User: The target is an alpha/beta hydrolase from Bacillaceae; the sequence may be one domain of it.
Target sequence: MRIEKYKVETPKGTLQYNISGNGKPNIVLINGGSGPIEGWMKILPAISESSSVFSYNRFGVAGSDKPKESQDGFNIVNTLREALTSVGFKPPFLLAGHS
Starting nanobody, numbered sequentially along the chain rather than by an antibody scheme: QVQLVESGGGSVQAGGSLRLSCAASGNISSDYYFGWFRQAPGKEREGVAALNSSKGYKYYADSVKGRFTVSLDNAKNTVYLQMNSLKPEDTALYYCAAMPSSGGPNVMNRRFYDYWGQGTQVTVSA

The predicted pose of the binder on its target:
């Protein structure tokens, strides 16, 4: 499966992301550490059949810009909120993660 | 209802530049997404670039990021696509599209756009 990737320009830099599917709920995939979007490729076809699924590369990962600030929990969460808002991915969210 | 009219297409050699325009008219709110899509012969229509009119976020397919720039002139309700460093694989019919910000969750997916122009041809020769 090829994962189409897009870039969105935010005030803190450009982030690479994917949105797959067009249904509900809106699912947000939370990558651990420096894991890239492709880390989800085995499950993405199944979960995107009935849902809309967002995933992204954090700053410093793959095609996203290098970070301009520390990547502590506060900054990582704020960047995720900015990315979701920028692409129109609205709550309620179902969050899924690993690690 | 929203009407979209594209212009600026044409033929250019590889490495060249073109600027597409999309004049929007009708009942346009201050919070719309405008998208540029393209369709090459035998291929599906794909998202190229998009822009949110109120917050100014800009979106690009990976294949065009750094070469293409989307922008909006709010006073004229006109969206532009500046295409630099053009390649033969950029050859396609280019469409302007619009959807309200309350639309679907993927600004790069054609299925969420309500309004479409008729397209303008871009041809890039080797």
């Amino acid at each position: 499966m090829r994962i189409e990737k897009y870039k969105v320009e935010t005030p803190k830099g450009t982030l690479q992301y994917n949105i797959s599917g067009n249904g509900k709920p809106n699912i947000v995939l939370i990558n651990g550490g420096s894991g890239p979007i492709e880390g989800w490729m085995k499950i993405l076809p199944a979960i995107s059949e009935s849902s809309s699924v967002f995933s992204y590369n954090r700053f410093g990962v793959a095609g996203s810009d290098k970070p301009k600030e520390s990547q502590d929990g506060f900054n990582i969460v704020n960047t995720l909120r900015e990315a979701l808002t920028s692409v129109g991915f609205k709550p309620p969210f179902l969050l899924a993660g690993h690690s | 209802q929203v009407q979209l009219v594209e212009s600026g297409g044409g033929s250019v050699q590889a490495g060249g530049s073109l600027r597409l325009s999309c004049a929007a008219s009708g009942n346009i709110s201050s919070d719309y997404y405008f998208g540029w899509f393209r369709q090459a012969p035998g291929k599906e229509r794909e998202g190229v670039a998009a822009l949110n009119s109120s917050k100014g976020y800009k979106y690009y397919a990976d294949s065009v990021k750094g070469r293409f720039t989307v922008s909006l002139d709010n006073a004229k309700n006109t969206v532009y696509l500046q295409m630099n460093s053009l390649k033969p694989e950029d050859t396609a019919l280019y469409y302007c599209a619009a959807m309200p910000s309350s639309g679907g969750p993927n600004v790069m997916n054609r299925r969420f756009y309500d309004y479409w122009g008729q397209g303008t041809q871009v041809t890039v020769s080797a």
Every structure and every outcome we discuss is a computed prediction, with no laboratory measurement of binding behind it. Round 1 makes one edit in CDR2, Y57->P. What does Y57 do, and what follows?

Advisor: In the template, Y57 lies against the target's helix residues E82 and S86 and hydrogen-bonds to E82. The edit brings a predicted loss, so the template stays. The model gives no reliable placement for P57, so its contacts can't be described. A likely reason is that proline has neither the aromatic ring nor the hydroxyl that tyrosine offers here.

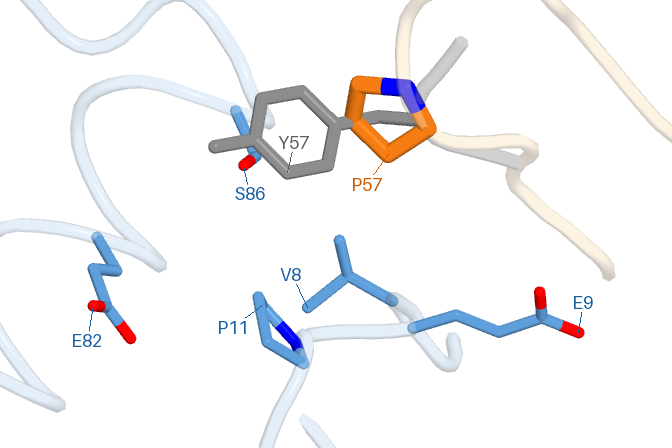
Y57->P in close-up, with the old side chain gray, the new one orange and the target's residues, including E82 and S86, blue. Dashes in these pictures mark polar contacts in a single prediction; the discussion ignores those that don't recur across predictions.

User: Round 2 pairs two CDR3 edits on the same template, S101->K and M108->V. What were those residues touching?

Advisor: S101 only grazes the target's K90, while M108 rests against the target's Y6. Together the edits are predicted to weaken binding, and the template is kept. Neither new side chain is placed with confidence. Lysine may bring unwelcome positive charge near K90, and valine is shorter than methionine, but the pair can't tell us which edit matters.

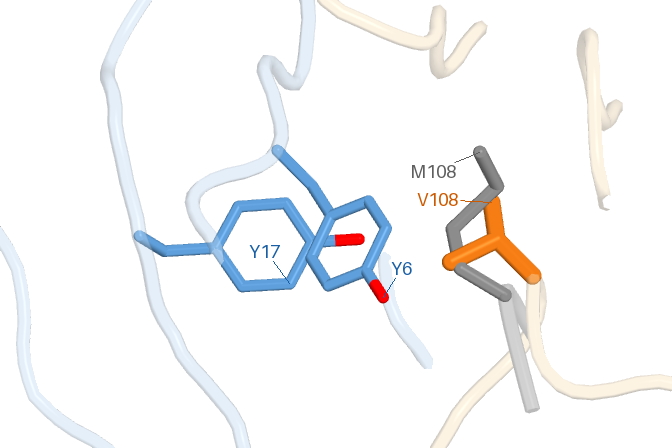
M108->V beside the target's Y6 and Y17.

User: Round 3 moves to CDR1 with Y33->L. What is at stake there?

Advisor: Y33 sits at the edge of the target's T85, S86, V87 and G88, close but without a firm contact. The variant is less likely to bind, by the model, and the template doesn't change. L33 has no dependable pose. Leucine keeps some greasy bulk but lacks the ring and the hydroxyl, which probably suit this stretch better.

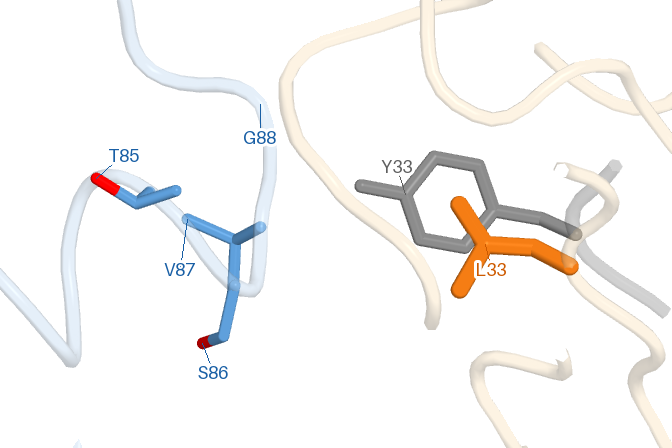
Y33->L near the target's T85, S86, V87 and G88.

User: Round 4 is K58->F, back in CDR2. Does the side chain matter at that position?

Advisor: The contact seen for K58 is between backbones, a hydrogen bond with the target's strand residue E9. Even so, the edit is expected to reduce affinity, and the template stands. F58 can't be placed reliably. Phenylalanine also has a backbone, so the listed contact alone doesn't explain the result; losing a positive charge near acidic E9 is a plausible cause.

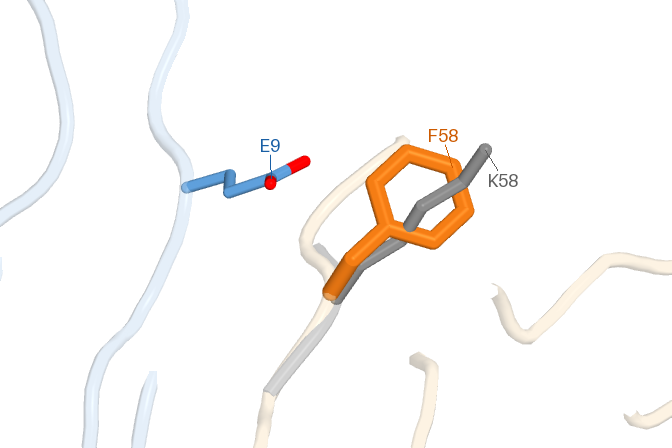
K58->F beside the target's E9.

User: Round 5 combines S101->W and R111->N, both in CDR3. What did the originals contribute?

Advisor: S101 has its slight touch on the target's K90, and R111 lies against the loop residue N22. The model predicts a loss for the pair, so neither edit is carried forward. Both new residues lack a trustworthy pose. A large tryptophan may fit poorly where serine sat, but the blame can't be divided between the two.

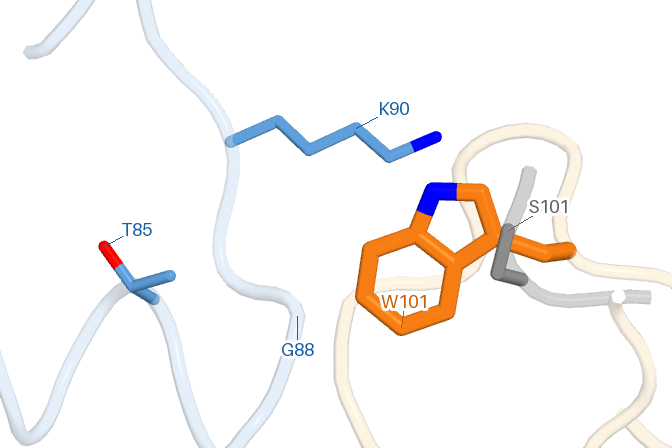
S101->W near the target's T85, G88 and K90.

User: Round 6 takes position 111 alone, with R111->A. What happens when N22 faces alanine?

Advisor: R111 covers the target's N22 in the template. Alanine there is predicted to weaken binding, and the template remains. No confident contact can be assigned to A111. Its side chain is small and nonpolar, so it probably offers polar N22 little in return.

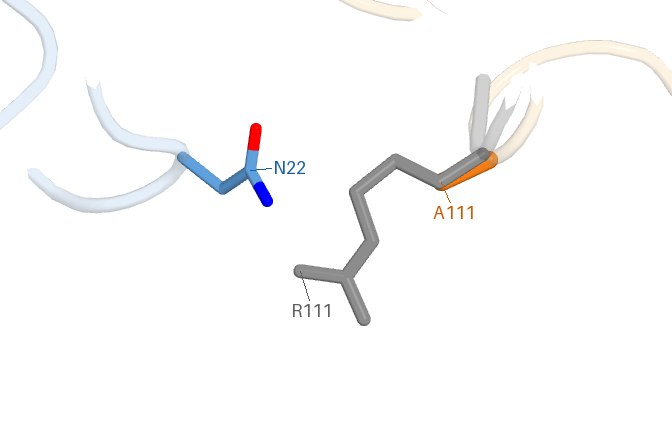
R111->A beside the target's N22.

User: Round 7 is V107->M, in the middle of CDR3. What surrounds V107?

Advisor: V107 comes near the target's Y17 and V87 without pressing on either. Predicted affinity is about level with the template, which is therefore kept. M107 does make firmer contact with V87, and D62 of the binder gains a backbone-to-backbone hydrogen bond with the target's K5. The longer nonpolar side chain likely explains the closer contact with V87, yet this earns no predicted gain.

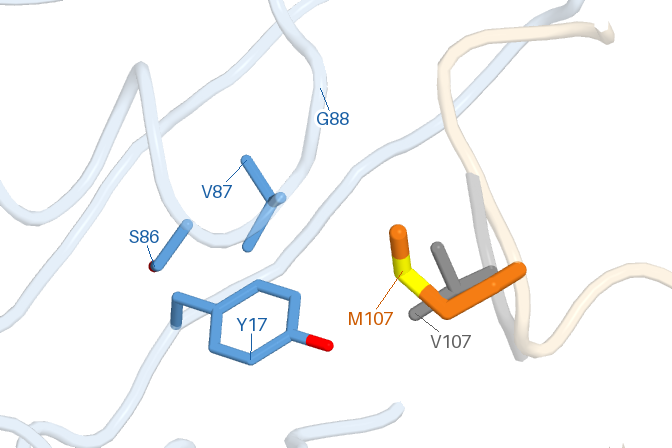
V107->M near the target's Y17, S86, V87 and G88.

User: Round 8 returns to position 111 with R111->S. How does serine compare with the arginine that lies on N22?

Advisor: By the model, this variant is as likely to bind as the template, which still isn't replaced. S111 merely brushes the target's N22, a weaker contact than arginine's, while the binder's D62 again gains the backbone pairing with K5. Serine is short like alanine but polar, which may be why it is tolerated next to N22.

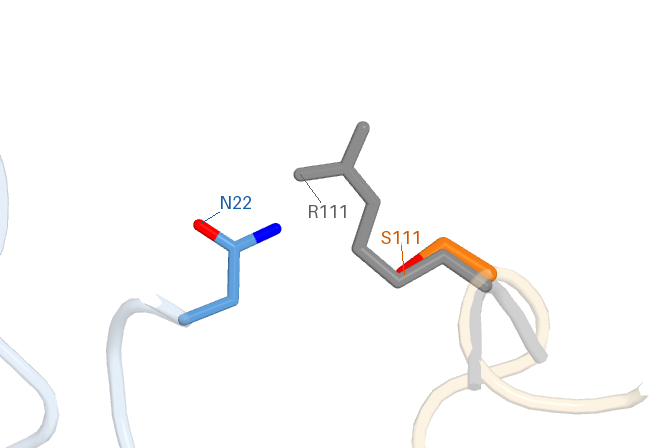
R111->S beside the target's N22.

User: Round 9 puts a charge in CDR2, Y59->K. What does Y59 hold on to?

Advisor: Y59 rests on the target's V8, S86 and V87, and its side chain hydrogen-bonds to the backbone of S86. Lysine is expected to reduce affinity, and the template carries on. K59 has no pose worth interpreting. It lacks an aromatic ring, and its charge probably sits poorly beside nonpolar V8 and V87.

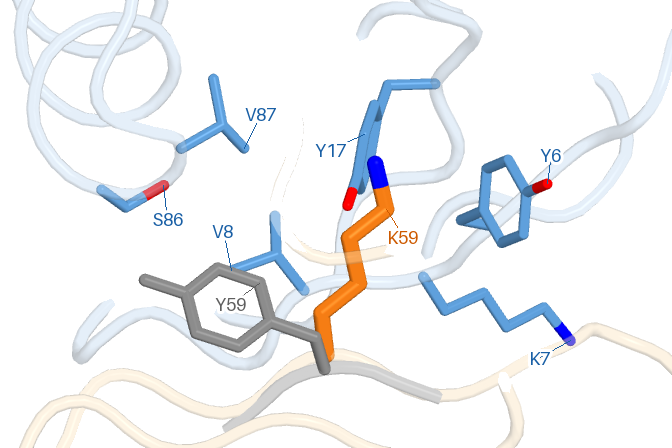
Y59->K, with the variant laid onto the earlier design's pose, near the target's V8, Y17, S86 and V87.

User: Round 10 tries V107->I, one carbon larger than the valine that sits near Y17 and V87. Is that change felt?

Advisor: It is: a predicted loss, with the template unchanged. I107 isn't placed confidently. The contacts don't explain this, and size alone is a poor answer, since the larger methionine held level at the same position.

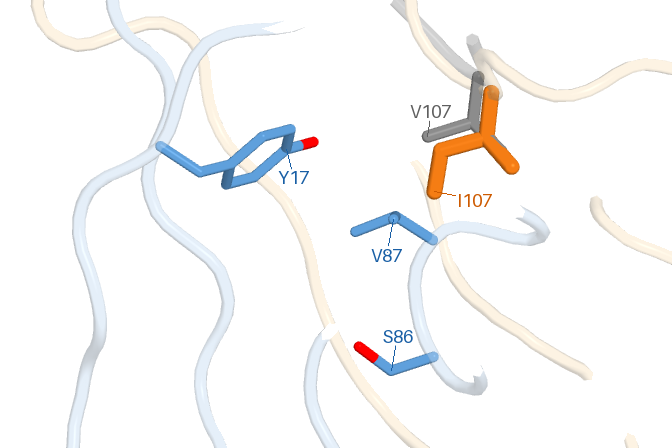
V107->I near the target's Y17, S86 and V87.

User: Round 11 is R111->K, which keeps the positive charge next to the target's N22. Is charge enough?

Advisor: R111 lies against N22, and the exchange is predicted to leave affinity roughly where it was. The template stays in place. K111 touches N22 only lightly, and the binder's N106 loses its side-chain hydrogen bond to the backbone of the target's I19. Like serine, lysine is polar, which may be what this position mainly asks for.

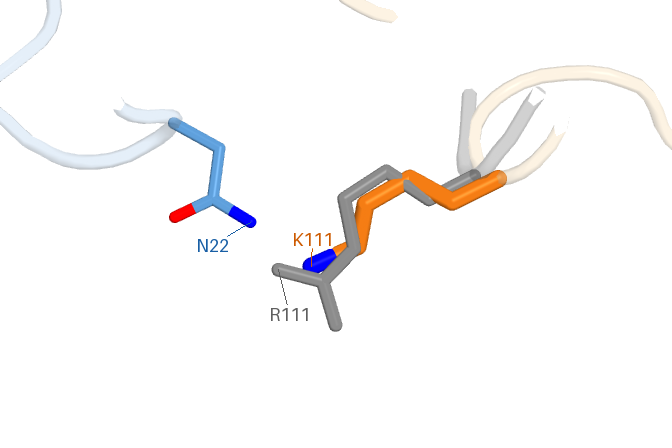
R111->K beside the target's N22.

User: Round 12 joins Y57->D in CDR2 with S102->Y in CDR3. What were the two doing?

Advisor: Y57 covers the target's E82 and S86 and hydrogen-bonds to E82; S102 has a marginal touch on K90. The pair is less likely to bind, by the model, so the template holds. Neither D57 nor Y102 has a clear pose. Aspartate would set a negative charge near the negative E82, a probable problem, but this round can't separate it from the tyrosine at 102.

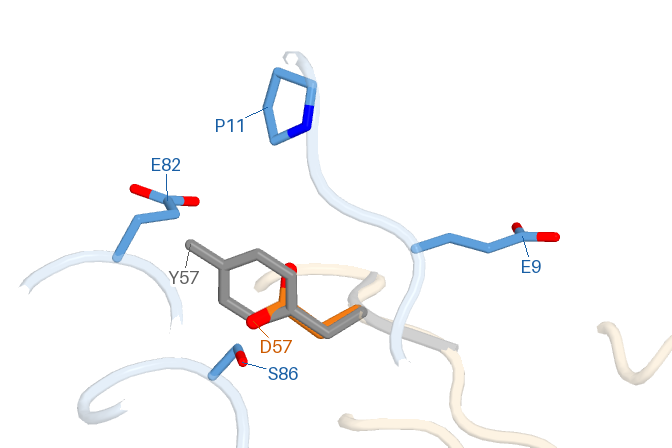
Y57->D, with the variant laid onto the earlier design's pose, near the target's E9, P11, E82 and S86.

User: Round 13 is P105->N, in CDR3. What does P105 touch?

Advisor: P105 rests on the target's loop residue F89. The edit brings a predicted gain, and P105->N joins the template. N105 keeps the contact with F89 and adds hydrogen bonds to the target's N26 and S52. Elsewhere, the binder's A61 now meets Y6, D62 pairs backbones with K5, and the backbone of G104 bonds to K90; N106 loses its bond to I19, and F112 leaves N22. The likely reason is asparagine's polar side chain, which can bond with polar neighbors as proline's cannot.

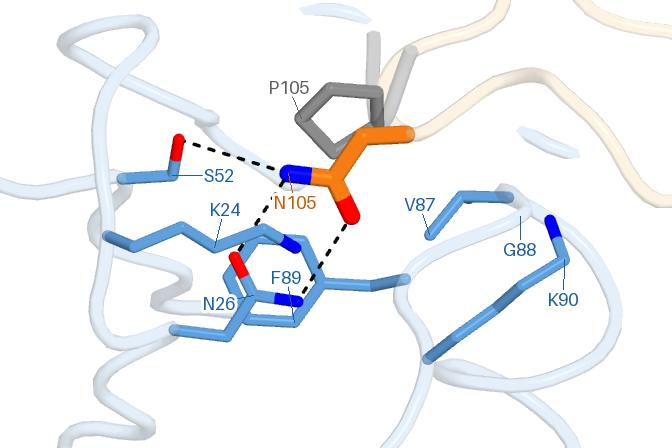
P105->N near the target's N26, S52, F89 and K90.

User: Round 14 starts from the template with N105 and makes two edits, S101->A and R111->K. What do they replace?

Advisor: In this template, the backbone of S101 hydrogen-bonds to the target's K90, and R111 lies on N22. The result is predicted to be a near tie, so the template isn't updated. A101 keeps only a faint touch on K90, while K111 still covers N22. Lysine's polar reach probably serves N22 adequately, but the two effects aren't separated.

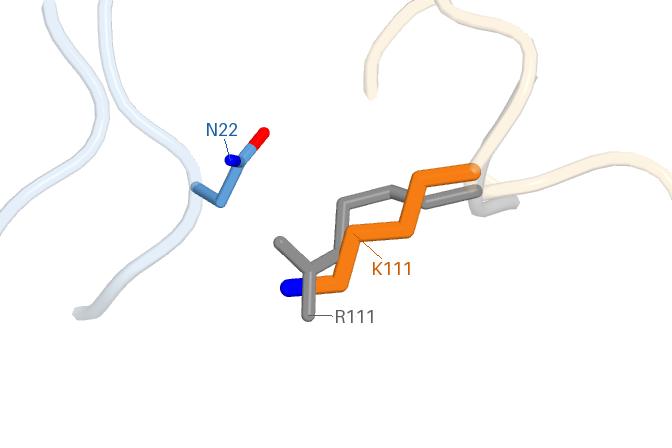
R111->K beside the target's N22, in the background carrying N105.

User: Round 15 tests Y57->D without a partner edit. What is Y57 doing now?

Advisor: It lies against the target's T10 and S86 and hydrogen-bonds to E82. Aspartate alone gives a large predicted loss, and the template stays. D57 can't be placed with confidence. The aromatic surface is gone, and the new negative charge would probably repel E82.

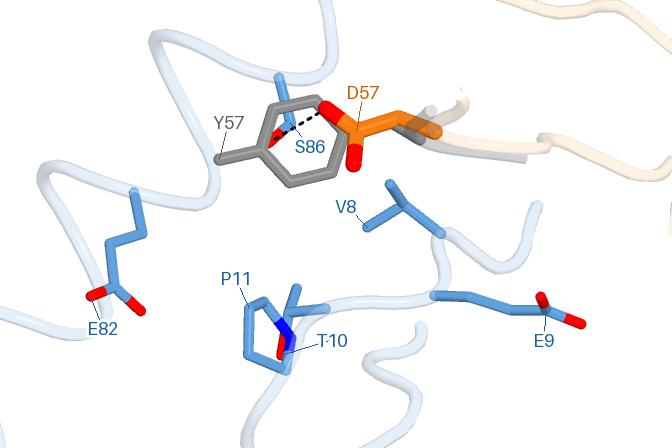
Y57->D near the target's T10, E82 and S86.

User: Round 16 cuts CDR1's tyrosine back with Y33->A. Does so light a contact matter?

Advisor: Y33 still only skirts the target's T85, S86 and G88. Yet the model expects removing it to reduce affinity greatly, so the template keeps its tyrosine. A33 has no reliable pose. Alanine gives up nearly all of the aromatic bulk, which seems to count for more than the light contacts suggest.

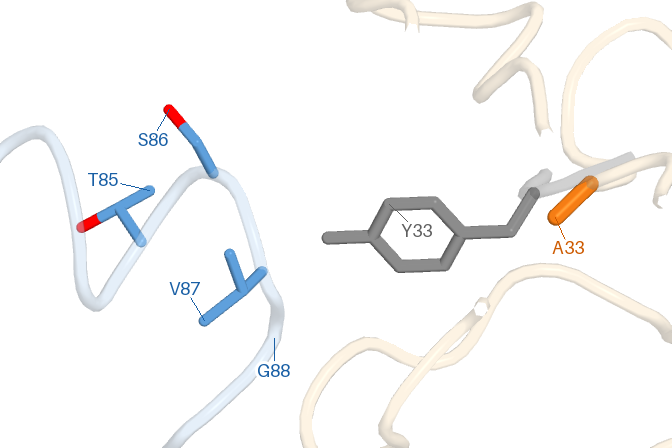
Y33->A near the target's T85, S86, V87 and G88.

User: Round 17 makes two edits together, Y59->H in CDR2 and V107->P in CDR3. What do the old residues hold?

Advisor: Y59 covers the target's V8, S86 and V87 and bonds to the backbone of S86; V107 hovers near Y17 and V87. The pair is predicted to strengthen binding by a wide margin, and both edits enter the template. H59 touches V8, Y17 and S86, keeps the bond to the S86 backbone and adds one to Y17. P107 now rests on V87.

Around them, the binder's Y33 gains a hydrogen bond to the S86 backbone and Y57 reaches V8, while A61 leaves Y6, G104 drops its bond to K90 and N105 drops its bond to N26. Histidine is both aromatic and polar, which may suit this mixed surface, but the gain can't be assigned to either edit.

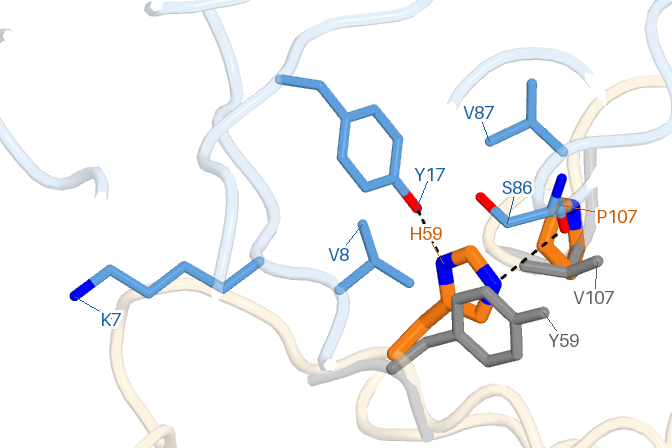
Y59->H and V107->P near the target's V8, Y17, S86 and V87.

User: Round 18 builds on that with G104->S, in CDR3. What does the glycine contribute?

Advisor: G104 has only a passing touch on the target's V87 and G88. Serine gives a further predicted gain, and the template takes it up. The side chain of S104 hydrogen-bonds to the backbone of V87, and N105 now bonds to both N26 and S52. The small hydroxyl that glycine lacks is the likely source of the new V87 bond.

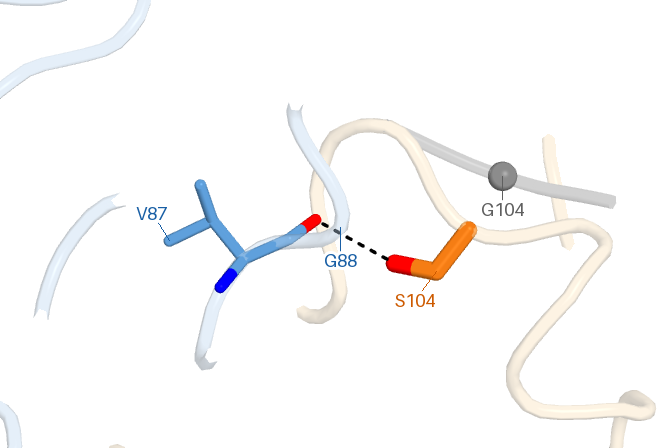
G104->S beside the target's V87 and G88.

User: That was the last round. Which design comes out best, and what does this target want from a binder?

Advisor: The best is the round 18 design, which carries P105->N, Y59->H, V107->P and G104->S, and its predicted gain over the start is large.
Final nanobody: QVQLVESGGGSVQAGGSLRLSCAASGNISSDYYFGWFRQAPGKEREGVAALNSSKGYKHYADSVKGRFTVSLDNAKNTVYLQMNSLKPEDTALYYCAAMPSSGSNNPMNRRFYDYWGQGTQVTVSA

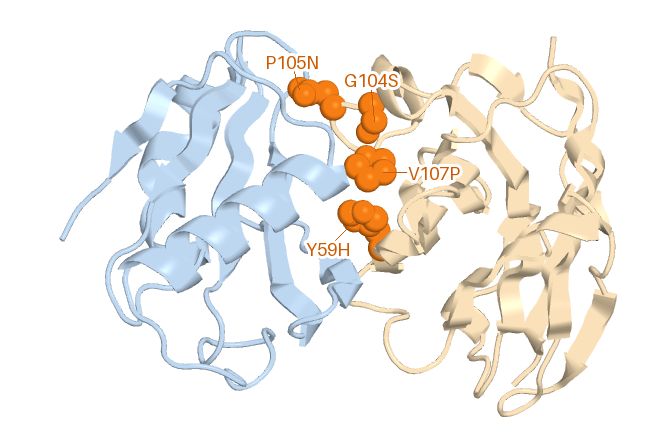
The whole final complex, with the target pale blue, the binder pale orange and the changed side chains as orange spheres.

The predictions favor aromatic side chains against the target's helix around E82 to V87. Y33 and Y57 are best left as tyrosine: leucine and alanine lose at 33, proline and aspartate at 57. Position 59 favors an aromatic residue that can also hydrogen-bond. Tyrosine serves, lysine loses, and histidine appears in the strongest gain, though only alongside P107.

In CDR3, small polar side chains do well at 104 and 105, where S104 meets the backbone of V87 and N105 reaches N26 and S52; each was a predicted gain on its own. At 107, methionine is neutral and isoleucine loses, so added bulk is no dependable route, and proline's share of its gain is unknown. Position 111 wants something polar facing N22: arginine, lysine and serine are about equal, while alanine loses. Asparagine lost there too, but only together with W101.

Near E9, K58 is worth keeping, since phenylalanine loses. Y60, D62 and K65 also hold this edge, pairing with K7, K5 and E9, but they were never varied. The predictions advise against negative charge facing E82. They also give reason for caution about lysine or tryptophan at 101 and valine at 108, though those were tried only in pairs.